Mutating a minibinder against an anti-sigma factor antagonist

A single loop asparagine stands out in an otherwise helical site on this target, an anti-sigma factor antagonist from Fusobacteriota (possibly one domain of it). Its neighbours include a stretch of hydrophobic side chains edged with lysines. Binding was never measured: all structures and effects here are computed predictions.

Target: MLEKEIVNNRVIVSIDMDFTIQEARELKREMKIWEAEDIINVVLDMSRVKYIDSSAIGVLVTLLKYTKKQNGSLKLYSVGDDVMRILKLVNLVSFFDITDKLE

Starting binder: FDPAEDKAFMREFLLQVVDQFAPEDRPEAERGLAEYDALPAEDFHARTRIYIRVNLMLKRREAERRAA

The predicted pose of the binder on its target:
Amino acid sequence: MLEKEIVNNRVIVSIDMDFTIQEARELKREMKIWEAEDIINVVLDMSRVKYIDSSAIGVLVTLLKYTKKQNGSLKLYSVGDDVMRILKLVNLVSFFDITDKLE
Amino acid sequence: FDPAEDKAFMREFLLQVVDQFAPEDRPEAERGLAEYDALPAEDFHARTRIYIRVNLMLKRREAERRAA
């Protein structure tokens, strides 16, 4: 279940424990809402995420496309070691803004 | 959300992965790219699985070269 907090044109989405097909589908639905509401800056709070699968990897790329197309930003906040290892394995780390600080 | 645009965008990352293969391994990477291109844009999961598979193949080939 995705928790979200919207302030101005930024959304912070908190992903709870597993980032799999269910969360990926929710994020795709949310992107449609975000486009309609002119939300262009996305932060994924991944501090509680222990596992991601192929659906998560795919939607992360989709989110990157969305924010780039909107001239906004995508930040991955507080990515744990296991998730980082997977992102390195699929050659995606350099494309994401991965941070432990939110401004 | 446009499936065709999503497929094209991930394809850009896939091309960068294919370019990292050594020349002798490039044909098998290009076969993966062809499989990706043959999939319907709407089959998000199948497209993503091919992307991941090609990345894993690259890592395996790189590890084999280091061990040699």
């Amino acid at each position: 279940m995705l928790e979200k907090e919207i302030v101005n044109n930024r959304v912070i989405v908190s992903i709870d424990m597993d980032f799999t097909i269910q969360e990926a589908r929710e994020l795709k639905r949310e992107m449609k809402i975000w486009e309609a509401e002119d939300i262009i800056n996305v932060v994924l709070d991944m501090s509680r995420v222990k596992y991601i699968d192929s659906s998560a990897i795919g939607v992360l790329v989709t989110l990157l496309k969305y924010t780039k197309k909107q001239n906004g930003s995508l930040k991955l906040y507080s990515v744990g070691d296991d998730v980082m290892r997977i992102l390195k394995l699929v050659n995606l780390v350099s494309f994401f803004d991965i941070t432990d600080k939110l401004e | 959300f446009d499936p065709a645009e999503d497929k094209a965008f991930m394809r850009e990352f896939l091309l960068q992965v294919v370019d990292q293969f050594a020349p002798e391994d490039r044909p098998e990477a290009e076969r993966g790219l062809a499989e990706y291109d043959a999939l319907p844009a709407e089959d998000f999961h199948a497209r993503t699985r091919i992307y991941i598979r090609v990345n894993l193949m690259l890592k395996r080939r790189e590890a084999e070269r280091r061990a040699a």

The 68-residue binder meets the target mainly through helices 1 and 3. Each variant is compared with its parent, the best design so far. Mutations are always in the binder.

1. Binder V17, in helix 1, only grazes the target's loop asparagine, N91. Does V17->I do anything to binding at all? Prediction: yes, it weakens it. Isoleucine packs against N91, binder N55 and K59 gain hydrogen bonds to that residue, and binder E5 gains a salt bridge to target K65. These gains leave the decline unexplained. Valine stays.

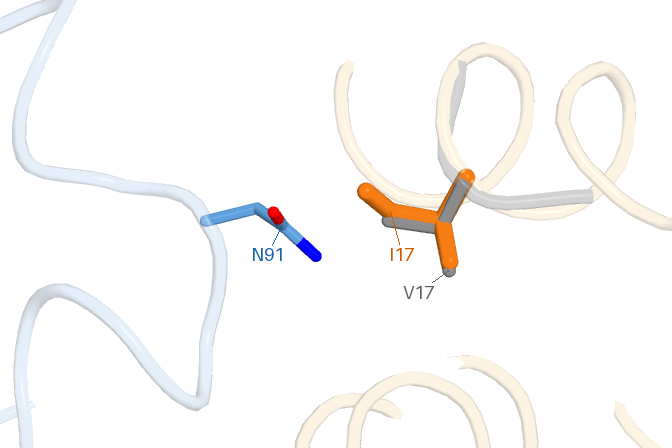
V17->I beside target N91, with the old side chain gray, the new one orange and target residues blue. Throughout, dashed lines are the polar contacts of just the one model drawn; a bond that most other predictions lack is treated as absent in the text.

2. Binder F9, in helix 1, lies against target V61, L64, K65 and K68. Is F9->I favourable or unfavourable for binding? Prediction: strongly unfavourable. No reliable bound arrangement emerges. Isoleucine probably cannot reach across both the hydrophobic residues and the lysine stems as a flat ring does.

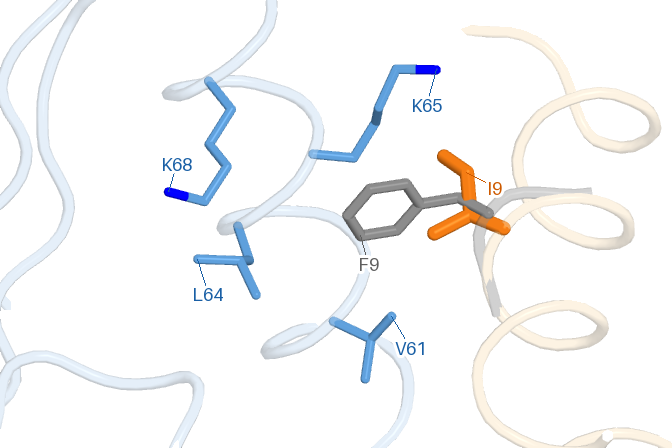
F9->I with target V61, L64, K65 and K68.

3. Besides F9, the binder uses three helix 3 residues: F44 on target K28 and G58, Y51 on L92 and the V90 backbone, and L56 on L89. Which binds more tightly, F9->N/F44->G/Y51->D/L56->V or the parent? Prediction: the parent, by far. The variant has no dependable placement. Much hydrophobic surface disappears at once, though no single mutation can be blamed.

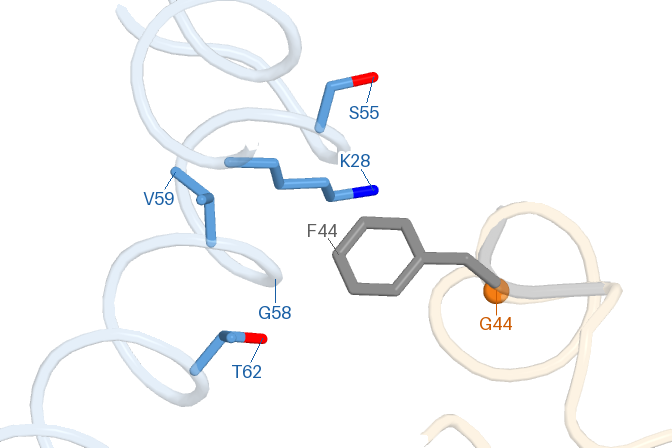
F44->G, overlaid on the parent's pose, with target K28, S55, G58, V59 and T62.

4. Binder N55, in helix 3, rests on target V90. Following N55->E, how does the binder compare with its parent? Prediction: it binds worse, and its position becomes uncertain. A longer, negatively charged side chain may be unwelcome beside a valine and its backbone carbonyl.

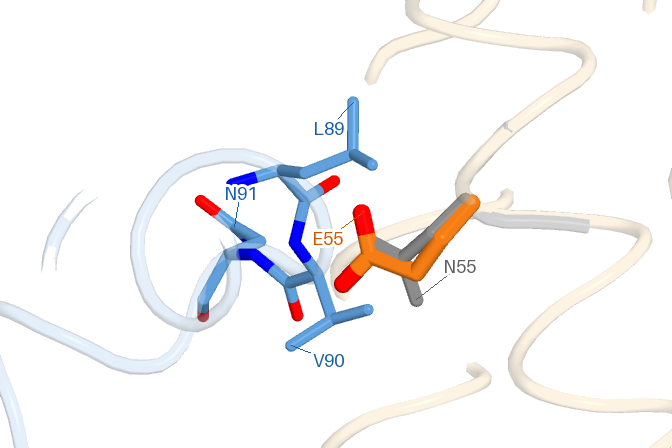
N55->E, overlaid on the parent's pose, with target L89, V90 and N91.

5. The binder's N-terminal F1 touches target T62, and M10 in helix 1 touches V61, while F44 covers K28 and G58 and L56 meets L89. Does F1->S/M10->Y/F44->Y/L56->T weaken binding? Prediction: yes, greatly. The model settles on no clear complex. All four replacements bring hydroxyls to nonpolar contacts, which may be costly, but their effects are entangled.

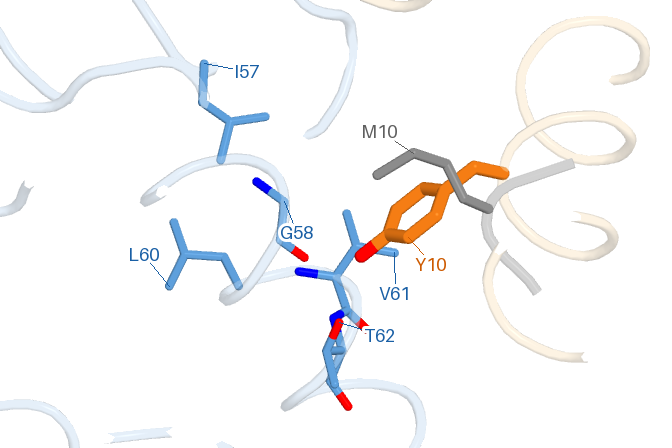
M10->Y, overlaid on the parent's pose, with target I57, G58, L60, V61 and T62.

6. Binder F13, in helix 1, contacts target V61, L64, L92 and F95. What happens to binding with F13->L? Prediction: it probably improves. Leucine keeps V61 and F95 but gives up L64 and L92, and binder H45 loses its hydrogen bond to target S55. The contacts do not explain the gain, although leucine may fit more comfortably. This variant becomes the parent.

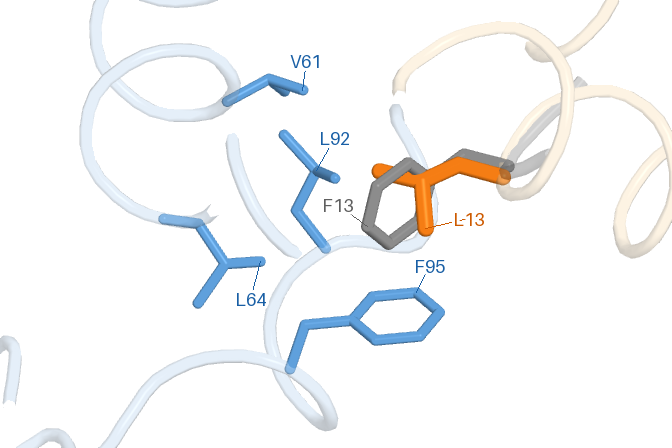
F13->L with target V61, L64, L92 and F95.

7. Binder F1 sits on target T62, L13 on V61 and F95, and Y51 on L92 and the V90 backbone; R49, in helix 3, skims S54. Does F1->E/L13->I/R49->N/Y51->L affect binding at all? Prediction: yes, it weakens it severely. No trustworthy pose remains. Losing tyrosine's hydrogen bond could contribute, as could a beta-branched isoleucine, which suits helices less well than leucine.

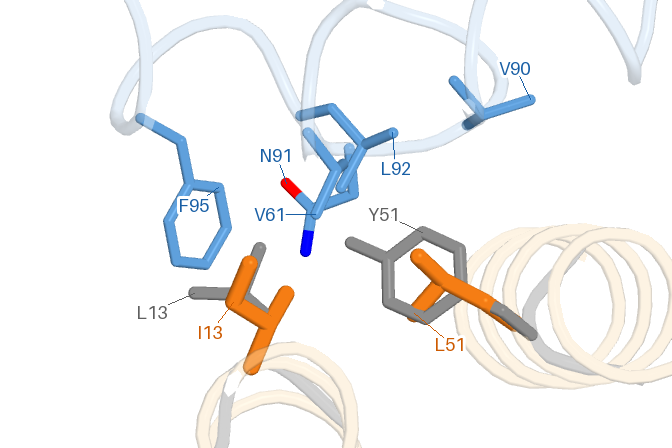
L13->I and Y51->L with target V61, V90, N91, L92 and F95.

8. Binder M10 touches target V61, and F44 now lies on G58 and V59. In helix 3, H45 brushes target S54 and S55, and R49 brushes S54. Is M10->Q/F44->L/H45->Q/R49->E favourable or unfavourable? Prediction: neither; it looks neutral. Q10 keeps V61, L44 keeps G58, Q45 and E49 stay marginal, and binder Y51 adds packing on target V90. These positions seem tolerant, though gains and losses could cancel. The parent stays.

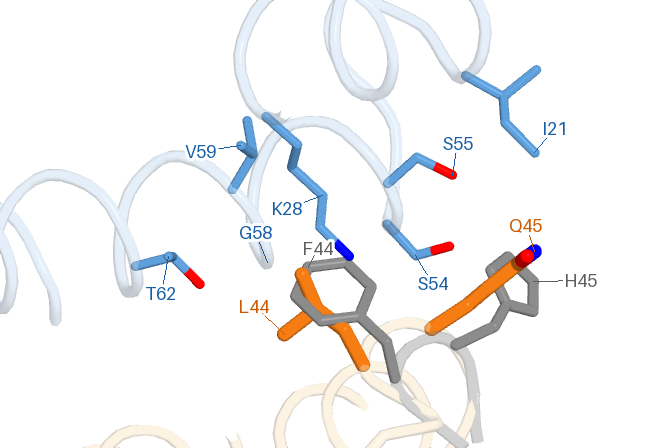
F44->L and H45->Q with target I21, K28, S54, S55, G58, V59 and T62.

9. Binder M10 has target V61 as its partner. Which binds more tightly, M10->Y alone or the parent? Prediction: the parent, by a wide margin. Tyrosine reaches target G58 as well as V61, so extra contact is no guarantee. Since glutamine passed in variant 8, the likely trouble is a rigid, bulky ring where a slender chain fits.

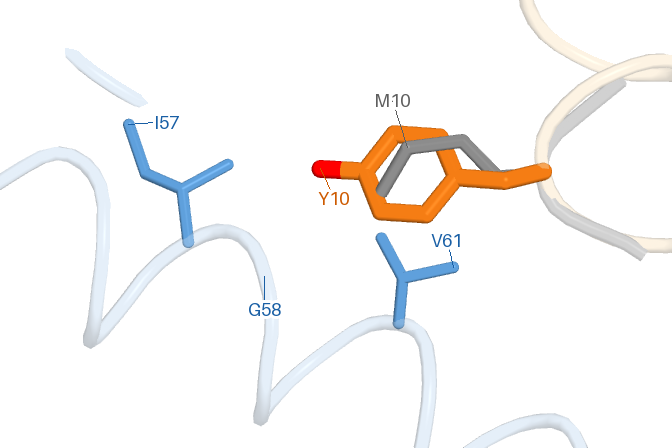
M10->Y with target I57, G58 and V61.

10. Binder Y51 hydrogen-bonds to the target's V90 backbone and leans on L92. Following Y51->L alone, how does the binder compare with its parent? Prediction: it binds much worse. The docking becomes unreliable. Leucine offers neither the ring's reach nor its hydroxyl, and this loss could suffice to explain variant 7.

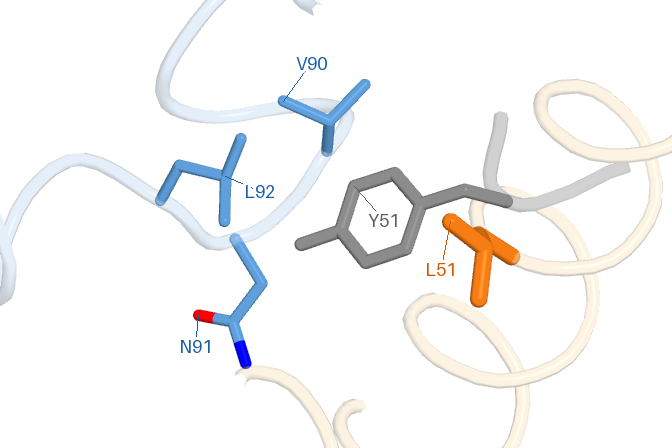
Y51->L with target V90, N91 and L92.

11. Binder L13 packs against target V61 and F95, and F44 against G58 and V59; Q20, in helix 1, grazes N91, and R49 grazes S54. Does L13->D/Q20->K/F44->S/R49->Y weaken binding? Prediction: yes, sharply. No convincing complex forms. Burying aspartate against valine and phenylalanine is a plausible cause, but it is not tested separately.

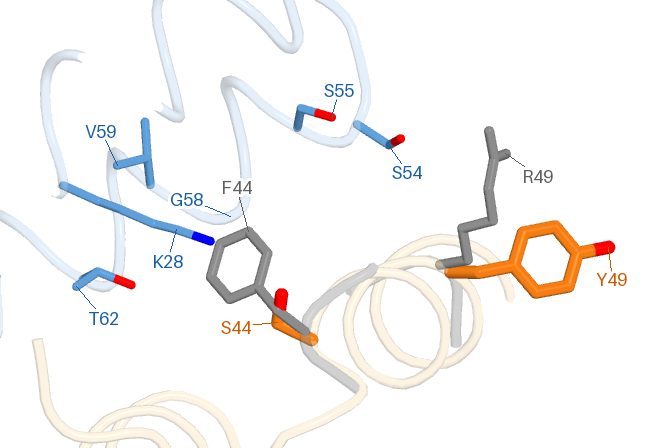
F44->S and R49->Y, overlaid on the parent's pose, with target K28, S54, S55, G58, V59 and T62.

12. Binder F1 meets target T62, L13 meets V61 and F95, and T48 in helix 3 meets G58; Y36, in helix 2, has no lasting target contact. What happens to binding with F1->M/L13->I/Y36->F/T48->L? Prediction: it probably deteriorates badly. The binder's placement is unresolved. Leucine may crowd the helix at G58, or isoleucine may fit poorly at position 13.

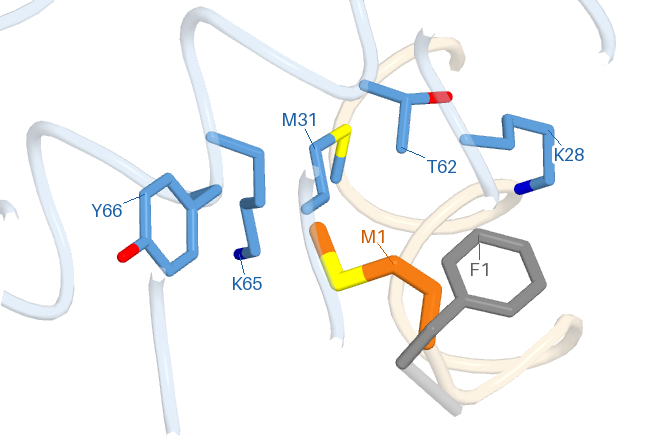
F1->M with target K28, M31, T62, K65 and Y66.

13. Binder D6, in helix 1, hydrogen-bonds to target T62 and lies against T62 and K65. Does D6->H do anything to binding? Prediction: yes, it weakens it greatly. The model cannot place the binder with confidence. A small, negative hydrogen-bond acceptor probably suits this threonine and lysine better than a larger, mostly neutral ring.

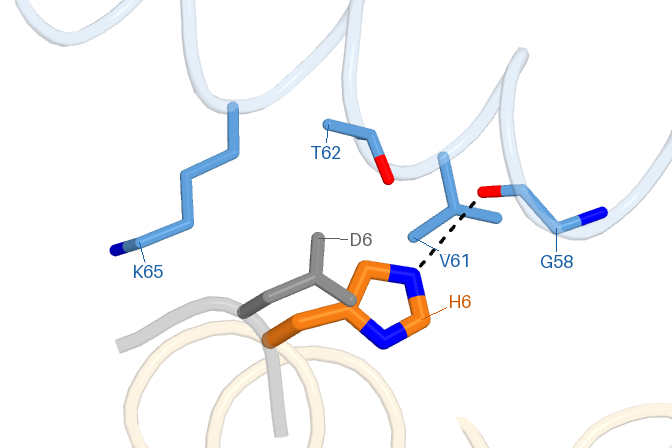
D6->H with target G58, V61, T62 and K65.

14. Binder D6 engages target T62 and K65, and F9 spans V61, L64, K65 and K68. In helix 3, I52 nestles among target S54, I57 and V90, and N55 touches V90. Is D6->Y/F9->Y/I52->F/N55->Y favourable or unfavourable? Prediction: very unfavourable. No well-defined pose results. Every replacement is larger, suggesting overcrowding, and the aspartate is lost again.

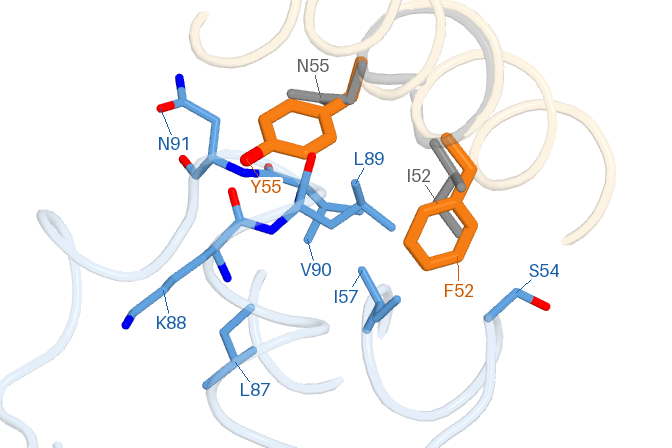
I52->F and N55->Y, overlaid on the parent's pose, with target S54, I57, L87, K88, L89, V90 and N91.

15. Binder F1 rests on target T62 and N55 on V90, R49 skims S54, and F21, in a loop, makes no consistent target contact. Which binds more tightly, F1->M/F21->Y/R49->D/N55->S or the parent? Prediction: the variant. Binder S55 keeps the V90 packing and adds a hydrogen bond to its backbone. Binder V17 now packs on target N91, and Y51 on V90, while M1 and D49 touch only lightly and Y21 remains unengaged. A short hydroxyl suits an exposed backbone, but serine cannot take sole credit. All four mutations carry forward.

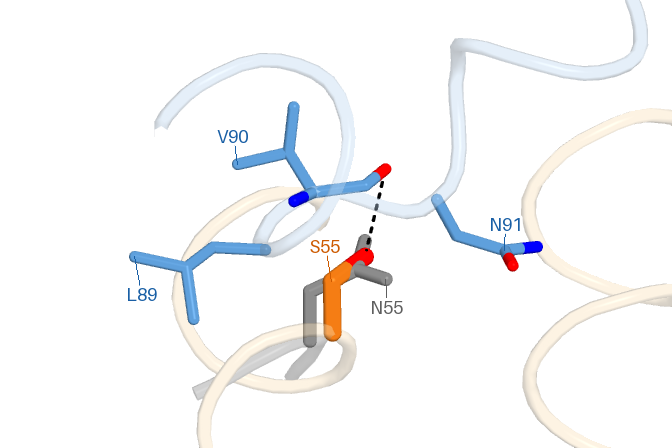
N55->S with target L89, V90 and N91.

16. Binder H45 only brushes target S54 and S55. Following H45->D, how does the binder compare with its parent? Prediction: it binds comparably. Aspartate skims target S55, and binder M1 picks up target M31. As in variant 8, position 45 seems too peripheral to matter much. Histidine stays.

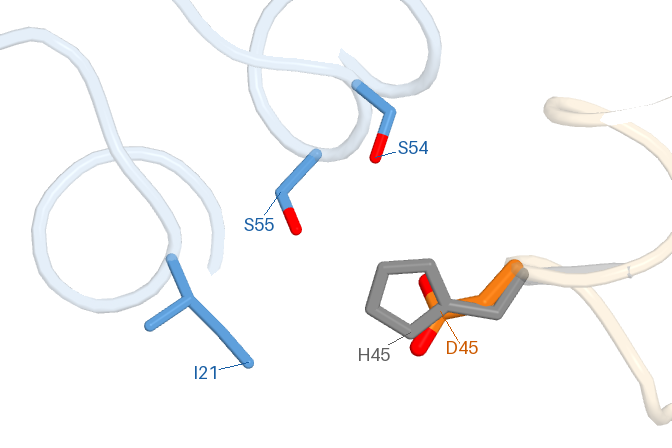
H45->D with target I21, S54 and S55.

17. Binder K59, in helix 3, packs against target L89. Does K59->Y weaken binding? Prediction: yes, it does. Tyrosine touches target K88 as well as L89, so lost packing is not the explanation. A flexible, positive lysine may better suit the backbone carbonyls at this helix end.

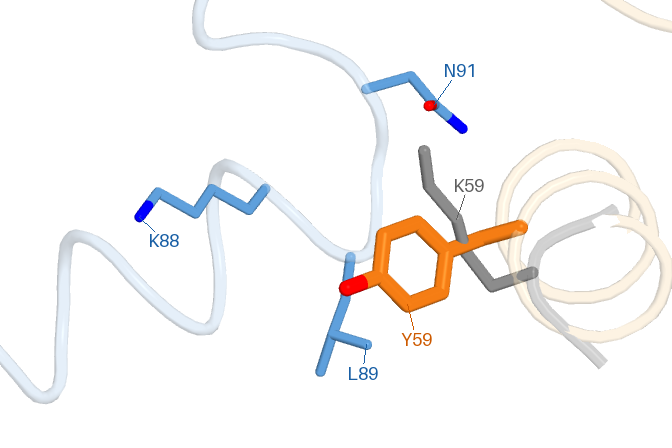
K59->Y with target K88, L89 and N91.

18. In this parent, binder F44 covers target K28 and G58. What happens to binding with F44->L alone? Prediction: it probably improves. Leucine keeps only G58, but binder T48 gains target I57, E5 forms a salt bridge with K65, and K59 hydrogen-bonds to the K88 backbone. The smaller side chain may let the helices seat better, a benefit perhaps masked in variant 8. This becomes the parent.

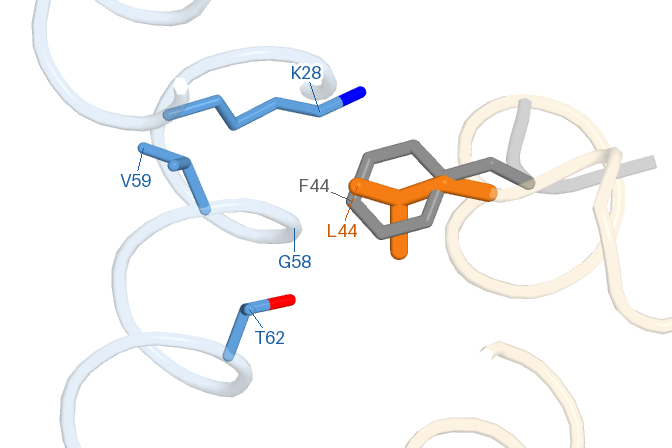
F44->L with target K28, G58, V59 and T62.

19. Binder T48 sits against target I57 and G58. Does T48->F affect binding at all? Prediction: yes, it weakens it drastically. No credible pose survives. Glycine lets helices approach closely, probably leaving no room for a ring; leucine in variant 12 fits the same reading.

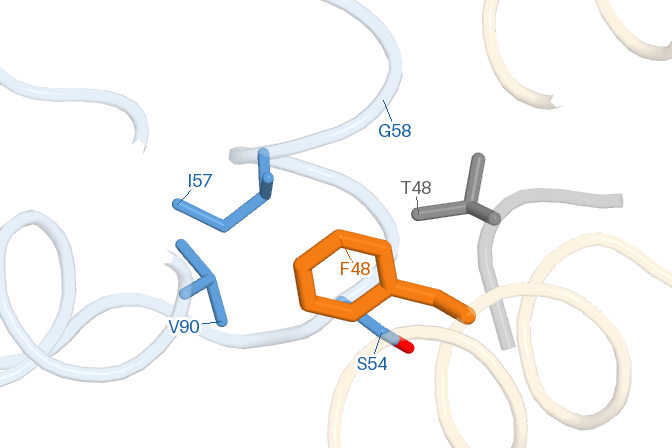
T48->F with target S54, I57, G58 and V90.

The best design is variant 18, which carries F1->M/F13->L/F21->Y/F44->L/R49->D/N55->S. It has a confidently modelled interface and is predicted to bind far better than the start.

Final binder: MDPAEDKAFMRELLLQVVDQYAPEDRPEAERGLAEYDALPAEDLHARTDIYIRVSLMLKRREAERRAA

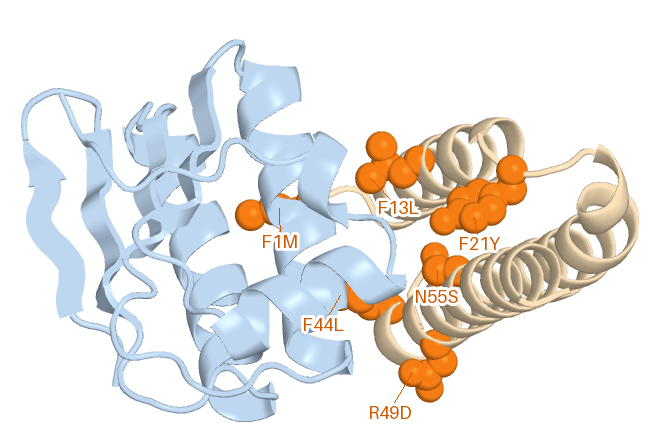
The final complex, with the target pale blue, the binder pale orange and side chains that differ from the start as orange spheres.

The predictions favour well-fitted hydrophobic side chains over sheer bulk. On helix 1, they favour phenylalanine at binder position 9 across target V61, L64, K65 and K68, a slender chain at 10, leucine at 13 against V61 and F95, and valine at 17. Acidic E5 and D6 complement target K65, with E5 also reaching K69.

On helix 3, they favour leucine at 44 and small threonine at 48 over target G58, and tyrosine at 51 against L92. Binder I52 and L56 supply packing on target V90 and L89, though neither is tested alone. Around the target's loop, the final model has binder S55 hydrogen-bonding to the V90 backbone, K59 to the K88 backbone and N91, and Y21 to N91. Binder positions 45 and 49 appear permissive.

The predictions argue against rings at binder positions 6, 10, 48 and 59, glutamate at 55, and trading the aromatics at 9 and 51 for isoleucine and leucine respectively.